# Side-chain swaps in a minibinder against Mytilus oncoprotein-induced transcript 3 protein-like

Target, oncoprotein-induced transcript 3 protein-like from Mytilus (possibly a single domain): IQDPCNVYRSVNDAEKRSTGFYVDWTVDDPISDEILEEDWYRFFSDNGDDMPTSPPGIMNCGTINPLWLNGTLPTFVDGNMTAIACMQTNNSVCEQSYNIVIRNCDGYYVYHLPPSTSNSSYCFGSGPVKCPHEMSSETETLSRLQFCQND

Starting binder: QSIEEILSGMSEDELEALQNQLDDQALDYLQAVGAEATGPVKYSEDPVVIAMRRIYKTALRLYEEKRAAN

Folding the sequences together gives this model.
Amino acid sequence: IQDPCNVYRSVNDAEKRSTGFYVDWTVDDPISDEILEEDWYRFFSDNGDDMPTSPPGIMNCGTINPLWLNGTLPTFVDGNMTAIACMQTNNSVCEQSYNIVIRNCDGYYVYHLPPSTSNSSYCFGSGPVKCPHEMSSETETLSRLQFCQND
Amino acid sequence: QSIEEILSGMSEDELEALQNQLDDQALDYLQAVGAEATGPVKYSEDPVVIAMRRIYKTALRLYEEKRAAN
């Protein structure tokens, strides 16, 4: 049995998956994890790699319907912990649920994730992201885009 | 009549309100599109989003021009 702390797929530059990254409809295309292959993953982001444990709100986490952890994150000694991820929609904070596995690797988490429903995506990390390099001076905008400013 | 001509007659406050209204309408529309989609949604390819983006960007530009003139 391979240790998922050492054998995982890497997702780099996952800053847009944070609870604070609200999809800017004027410039972004939302993330969808429907094409995700079921496997162990590690997410690399300046915003952290912990799944939120409360509903982040629709359009957050760079997606239309964010997936959040209905439960608590494991400690290092818990090993591989089975958990429930919930998909938040306009209708419900948990319109659909997914069985996942989480492992605390003493400094980072690894997640065993199935593909999600169309236009939904797993959330990782918290707080607003630094504005992306693709944000031009012409995207200086009203209040919605201000969360992309340095925080 | 062009988007530019219609919006040029609006005040700074009216242009700001239009941008806020477009944000609200876009949110409602995009949630409905996402719920009905059978694959990844690409806002950059949706004709309704393209039209709303055009109006939004024109309103923002005119708003900034009126602010700079004051």
């Amino acid at each position: 049995i391979q240790d998922p702390c050492n054998v995982y797929r890497s997702v780099n530059d996952a800053e847009k998956r944070s609870t604070g990254f609200y999809v800017d409809w004027t410039v972004d295309d939302p993330i969808s994890d429907e094409i995700l292959e079921e496997d162990w993953y590690r997410f690399f982001s300046d915003n952290g790699d912990d799944m939120p444990t409360s509903p982040p709100g629709i359009m957050n986490c760079g997606t239309i319907n964010p997936l959040w952890l209905n439960g608590t994150l494991p400690t290092f000694v818990d090993g591989n912990m089975t958990a429930i991820a919930c998909m938040q929609t306009n209708n419900s904070v948990c319109e659909q649920s997914y069985n996942i596995v989480i492992r605390n690797c003493d400094g980072y988490y690894v997640y065993h994730l199935p593909p999600s429903t169309s236009n939904s995506s797993y959330c990782f990390g918290s707080g607003p992201v630094k504005c992306p390099h693709e944000m031009s001076s012409e995207t200086e905008t009203l209040s919605r885009l201000q969360f992309c400013q340095n925080d | 009549q062009s988007i530019e001509e219609i919006l040029s007659g609006m005040s700074e406050d009216e242009l700001e309100a239009l941008q806020n209204q477009l944000d609200d309408q876009a949110l409602d529309y995009l949630q409905a599109v996402g719920a009905e989609a059978t694959g990844p949604v690409k806002y950059s390819e949706d004709p309704v989003v393209i039209a709303m983006r055009r109006i939004y960007k024109t309103a923002l530009r005119l708003y900034e021009e009126k602010r700079a003139a004051n």

All structures and outcomes below came from computational prediction, and none was measured in an assay.

## The binder loop and its flanking helices

Design 1 combined G34A in helix 2 with P40L and S44L in the following loop. Binder G34 had grazed target I64 and N119, P40 had rested on target E34, and S44 had hydrogen-bonded to target D29 through both backbone and side chain. The modelled interaction got weaker, and the starting binder remained the parent sequence. In a shifted pose, A34 met target I64, L40 found no lasting partner, and L44 lay against D29 without hydrogen bonds. Binder Y43 also lost its backbone bond to D29, so poorer polar anchoring of the loop was a plausible cause.

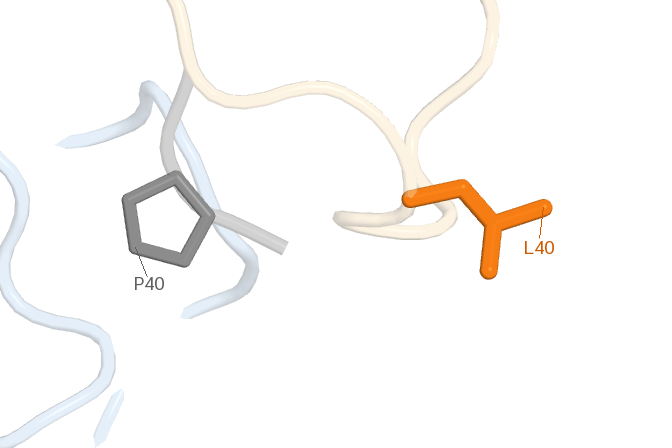
P40L, with the old binder laid onto the new pose and no target residue near enough to draw; close-ups show old side chains in gray, new ones in orange and target residues in blue. Only one of the repeated predictions is pictured each time, with dashes for its possible hydrogen bonds; the description keeps to bonds found in a majority of the models.

Design 2 carried L22F, V41L and Y43F. Binder L22 had only brushed target W25, V41 had contacted target N119 and bonded to it through the backbone, and Y43 had lain against target W25 and P30 with a backbone bond to D29. This design was expected to be a much weaker binder and was dropped. No reliable pose emerged, leaving crowding by the larger side chains and loss of the tyrosine hydroxyl as untested explanations.

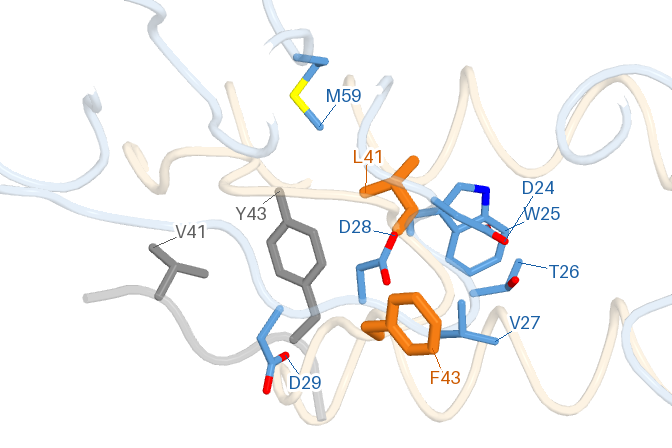
Y43F and V41L, laid onto the earlier pose beside target D24 to D29 and M59.

Design 3 introduced A26E, K42L and R53N. Binder A26 had sat against target W25, and K42 had skimmed target D29. R53, in helix 3, had stretched along target W25, T26 and V27 while hydrogen-bonding to the backbone of W25, T26 and D28. The swaps were predicted to destabilize the complex severely and were discarded. The binder could not be placed with confidence, but removing two positive charges and adding a negative one probably suited this aspartate-rich stretch poorly.

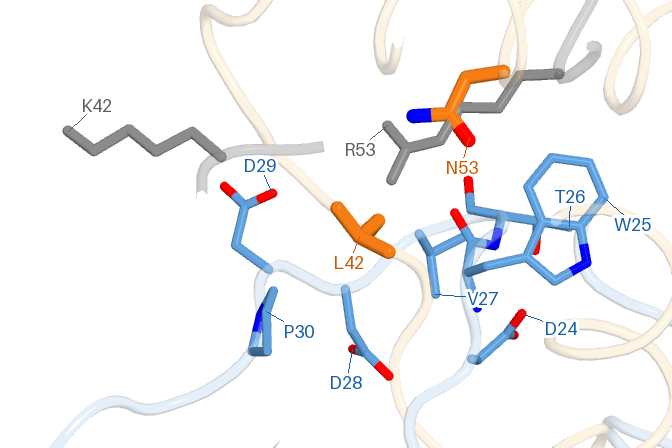
R53N and K42L, laid onto the earlier pose beside target D24 to P30.

In design 4, A37T and V49W accompanied R53S. Besides the backbone bonds of R53, the old residues had offered only glancing contacts, A37 with target S118 and N119 and V49 with target W25. The combination was computed to be unfavorable and was not kept. The pose was again uncertain. Serine was presumably too short to replace arginine, although the bulky tryptophan could also have interfered.

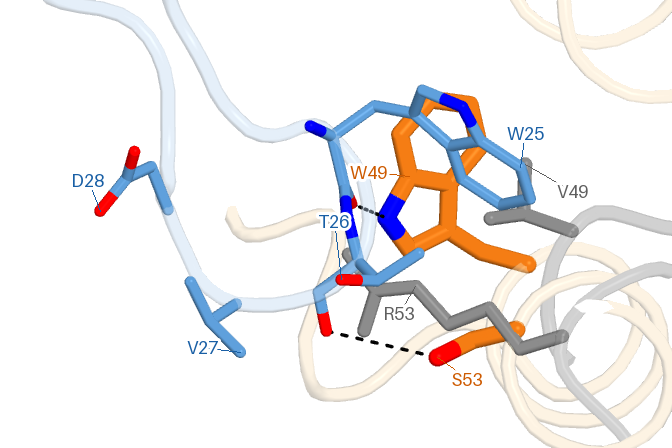
R53S and V49W, with target W25, T26, V27 and D28.

## The helical face around target W25 and T26

Design 5 contained E16Y, L30F and Y63H. Of the original residues, only L30 had held a steady contact, against target W25. Predicted binding was essentially unchanged, so the parent sequence stood. F30 took over the contact with W25, while Y16 and H63 stayed unengaged. An aromatic ring at position 30 appeared to be tolerated without adding a partner.

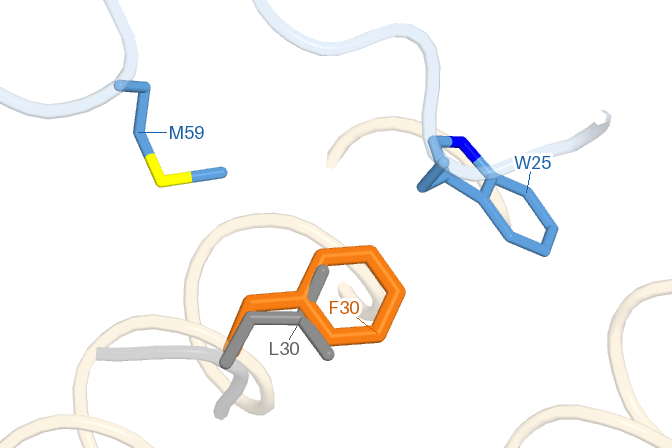
L30F, with target W25 and M59.

Design 6 brought together L22E, P40L and L60S. Binder L22 had been at the edge of target W25, P40 had touched target E34, and L60 had lacked a regular partner. The modelled interaction became far weaker, and the swaps were set aside. With no dependable pose, contacts could not explain the result. Making two helical leucines polar may have disturbed the binder's own core, and losing proline may have loosened the loop.

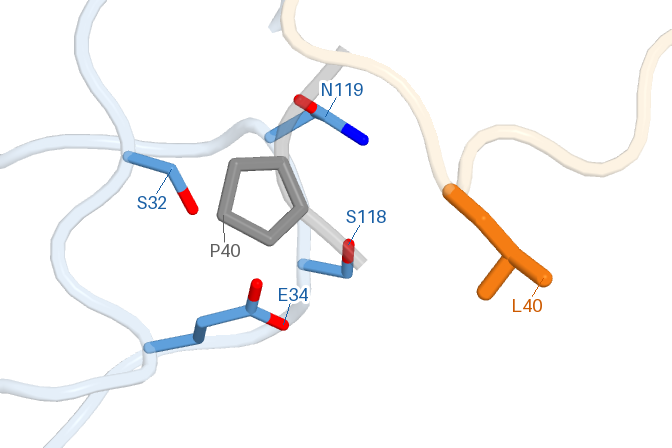
P40L, laid onto the earlier pose near target S32, E34, S118 and N119.

Design 7 made the single swap Q19R, at a helix 2 position with no consistent target contact. It was computed to be neutral and was not retained. R19 formed a salt bridge with target E134, and binder Y56 gained a hydrogen bond to the same residue. Charge pairs at an interface's rim often yield little because water competes for both partners, which may have applied here.

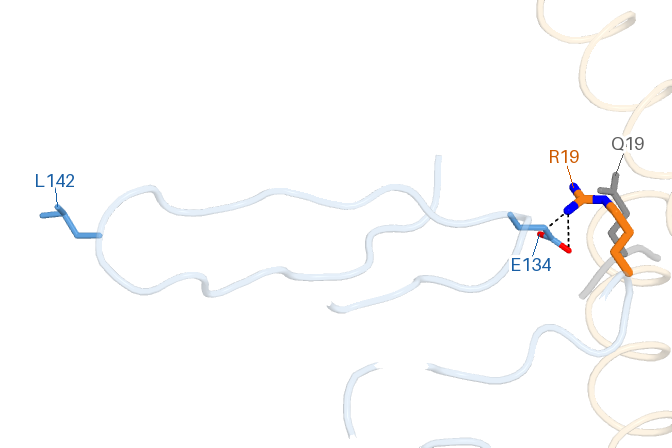
Q19R, with target E134 and L142.

Design 8 changed only K57H, in helix 3, where lysine had made marginal contact with target T26. The swap was predicted to stabilize the complex, and this design became the parent sequence. H57 hydrogen-bonded to the backbone of T26. The shorter, more rigid histidine probably held a polar group in place better than lysine had, extending the backbone recognition supplied by R53 one helical turn away.

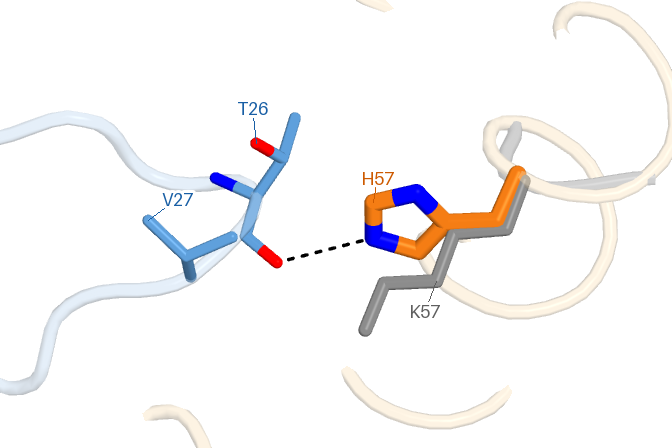
K57H, with the old binder laid onto the new pose beside target T26 and V27.

Design 9 added L27R in helix 2 and A37L and T38V in the loop. In the parent sequence, L27 had grazed target Y22, A37 had grazed target N119, and T38 had made no lasting contact. The result was expected to be a weaker binder and was abandoned. The pose moved, with R27 against target Y22, L37 against target T117 and V38 still free. These added contacts did not explain the decline, though the larger side chains may have displaced the binder.

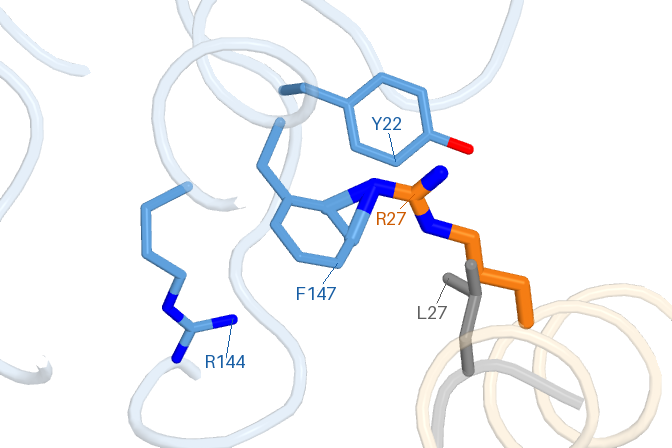
L27R, with target Y22, R144 and F147.

## Binder position 53 and the target backbone

Design 10 carried R53N alone, replacing the arginine that had bonded to the backbone of target W25, T26 and D28 and lain along W25 to V27. The swap was computed to be strongly unfavorable, and arginine stayed. In an altered pose, N53 still touched W25 and T26 and bonded to the T26 backbone, but it reached neither V27 nor D28. A short, neutral amide seemed unable to span the segment.

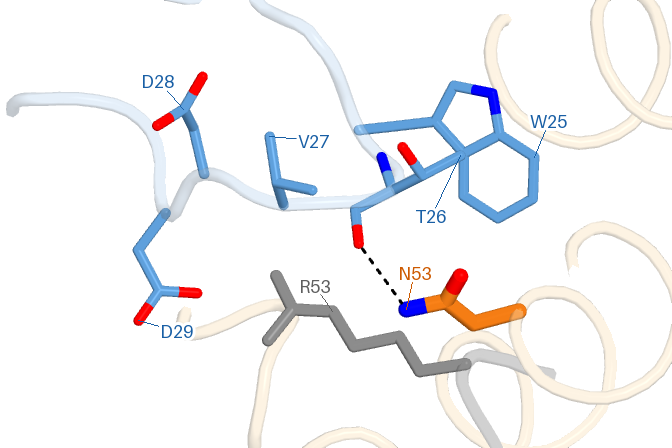
R53N, with target W25 to D29.

Design 11 placed a different residue at the same backbone-binding position, through R53K. The modelled interaction weakened, though less than with asparagine, and the parent sequence was kept. K53 lay against target W25 and T26 without any of the hydrogen bonds, and the binder slid so that its L27 met target I58 and M59. Length and positive charge perhaps preserved part of the interaction, but the branched guanidinium group of arginine appeared necessary to bridge the backbone carbonyls.

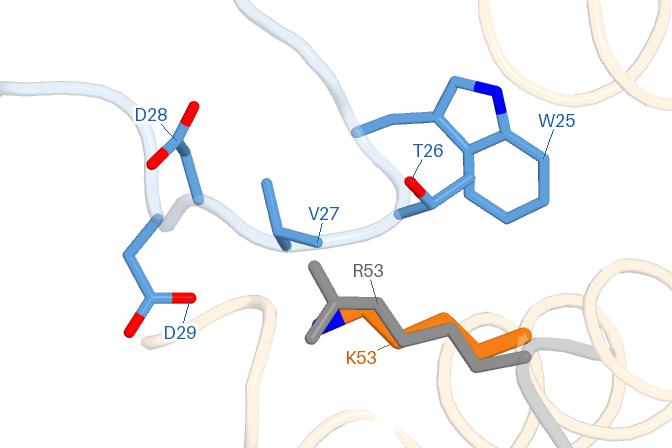
R53K, with target W25 to D29.

## The surfaces near target I64, N119 and L142

Design 12 combined Q19M, L30M and E64R. Binder L30 had rested on target W25, whereas Q19 and E64 had had no steady partners. This design was expected to be a much stronger binder and became the parent sequence. In a new pose, M30 touched both target W25 and I64 and made a backbone bond to N119, while binder G39 and V41 gave up theirs. Binder Q31 bonded to target N90, and K42 settled against target D29.

Flexible methionine may have bridged the hydrophobic surfaces better than leucine or phenylalanine. M19 and R64 made no stable contacts, but E64R could have improved charge complementarity with the acidic target, so no single swap could be credited.

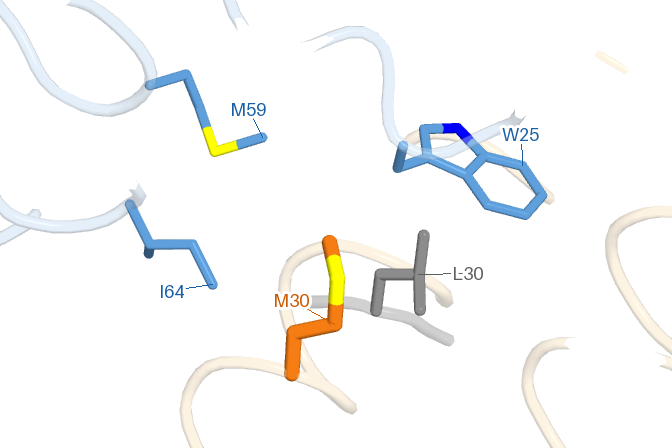
L30M, with target W25, M59 and I64.

Design 13 introduced Q25A, Q31N and R54E. Binder Q31 had hydrogen-bonded to target N90, and the other two residues had not engaged the target steadily. The set was computed to be favorable and was carried into the parent sequence. N31 only skimmed target I64, N65, N90 and N119, and A25 and E54 remained unengaged. Elsewhere, binder E16 gained a hydrogen bond to target T141 and L22 drew away from target W25. The swapped residues' contacts did not account for the gain, which may have reflected a subtle reseating of helix 2.

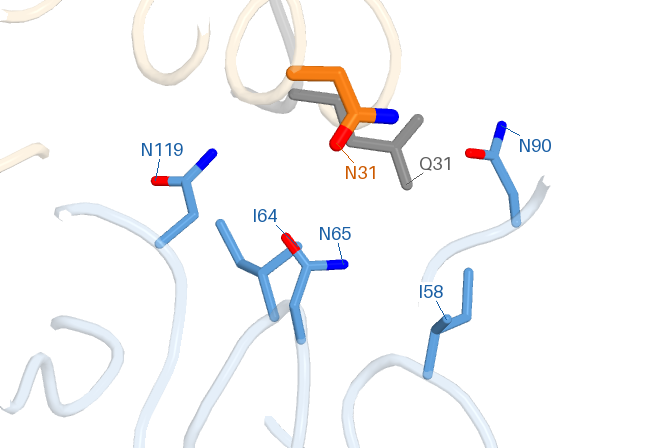
Q31N, with target I58, I64, N65, N90 and N119.

Design 14 contained M30S, R53K and L60A. M30 had linked target W25, I64 and N119, R53 had held the target backbone from W25 to D28, and L60 had brushed target L142. Together the swaps were predicted to destabilize the complex greatly, and none was kept. The pose changed: S30 left W25 to sit against target M59 and I64, K53 touched only T26, and A60 lost contact. R53K had already been unfavorable alone, and the smaller residues probably compounded its effect.

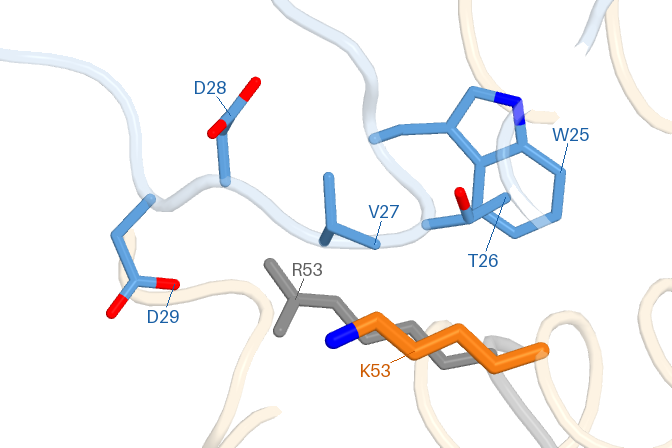
R53K, with target W25 to D29.

Design 15 carried M19L, L22I and A37L. M19 had by now settled against target L142, while L22 and A37 had grazed target W25 and S118, respectively. The modelled interaction got much weaker, leaving the parent sequence in place. L19 kept L142, I22 met W25, and L37 pressed on target T117. However, hydrogen bonds disappeared between binder E16 and target T141, and from binder M30 and Y43 to target N119. The added packing may have come at the expense of polar alignment.

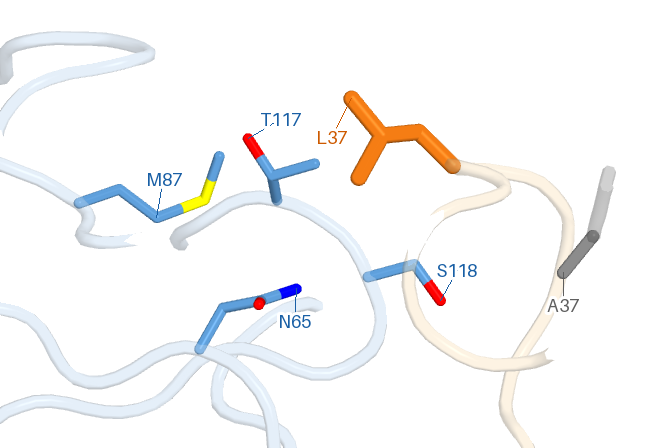
A37L, with the old binder laid onto the new pose near target N65, M87, T117 and S118.

Design 16 made the loop swap G39R, where glycine had been in slight contact with target E34 and S118. The swap was predicted to leave the stability of the complex about the same and was not adopted. R39 only brushed E34 and formed no salt bridge, although binder P40 regained contact with that residue. The arginine probably remained largely in solvent.

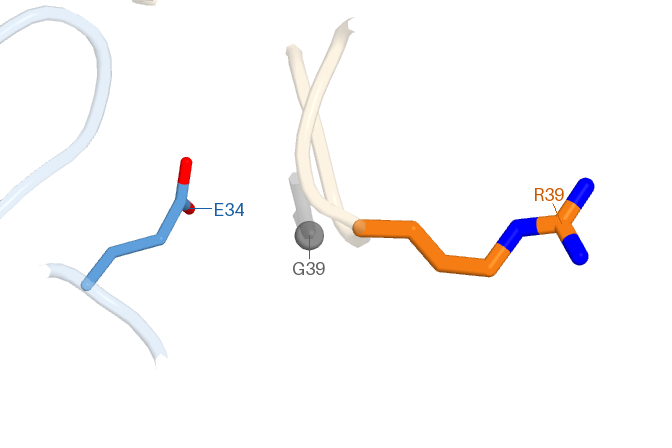
G39R, with target E34.

Design 17 introduced L60Y in helix 3, where leucine had lightly touched target L142. The modelled interaction was neither appreciably stronger nor weaker, and leucine was retained. Y60 lay against target M135 and L142, suggesting that this edge had room for a ring but gained little from it.

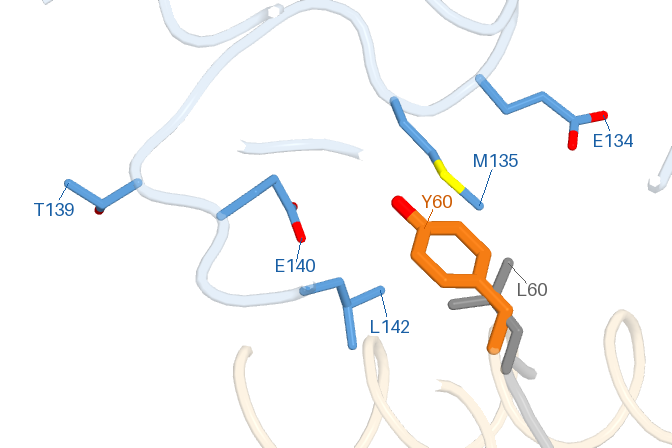
L60Y, with target E134, M135, T139, E140 and L142.

## The complete interface

Design 13 was the best overall, carrying Q19M, Q25A, L30M, Q31N, R54E, K57H and E64R. Its interface was modelled with confidence, and it was expected to be a much stronger binder than the starting sequence.

Final binder: QSIEEILSGMSEDELEALMNQLDDAALDYMNAVGAEATGPVKYSEDPVVIAMREIYHTALRLYREKRAAN

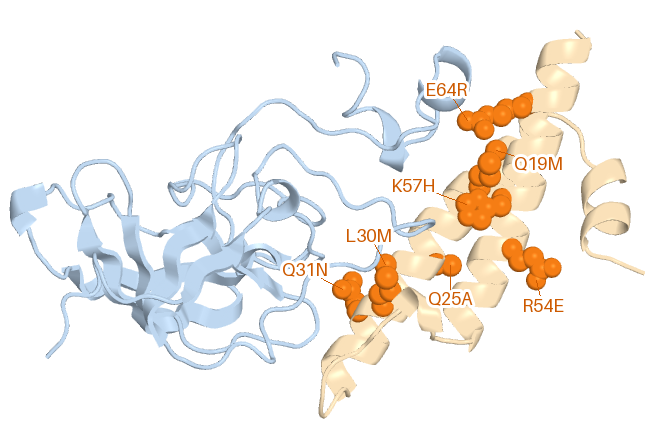
The whole final complex, with the target in pale blue, the binder in pale orange and side chains that differ from the start as orange spheres.

The predictions favored a binder that surrounded target W25 and hydrogen-bonded to the adjoining backbone. Arginine at binder position 53 was the clearest requirement, and histidine at 57 provided the only gain traced to a single swap. Binder A26, M30, M52 and Y56 supplied nonpolar surface around W25, with methionine at 30 also reaching target I64, and D23 added a hydrogen bond to W25.

In the favored loop, Y43 and the small, polar S44 held target D29, while Y43 and the backbones of M30 and G34 engaged target N119 and S118. At the other edge, binder E16 bonded to target T141, M19 covered L142, and D23 and Y56 engaged R144, although these contacts were not tested individually.

The predictions argued against replacing R53, even with lysine. Less conclusively, because the swaps came in groups, they disfavored leucine at binder positions 37, 40 and 44, replacement of L22, and small residues at 30 and 60. Extra charge at 19 or 39 and a ring at 60 brought no computed benefit, so the predictions favored preserving the hydrogen bonds and packing around target W25 to D29 over adding contacts at the rim.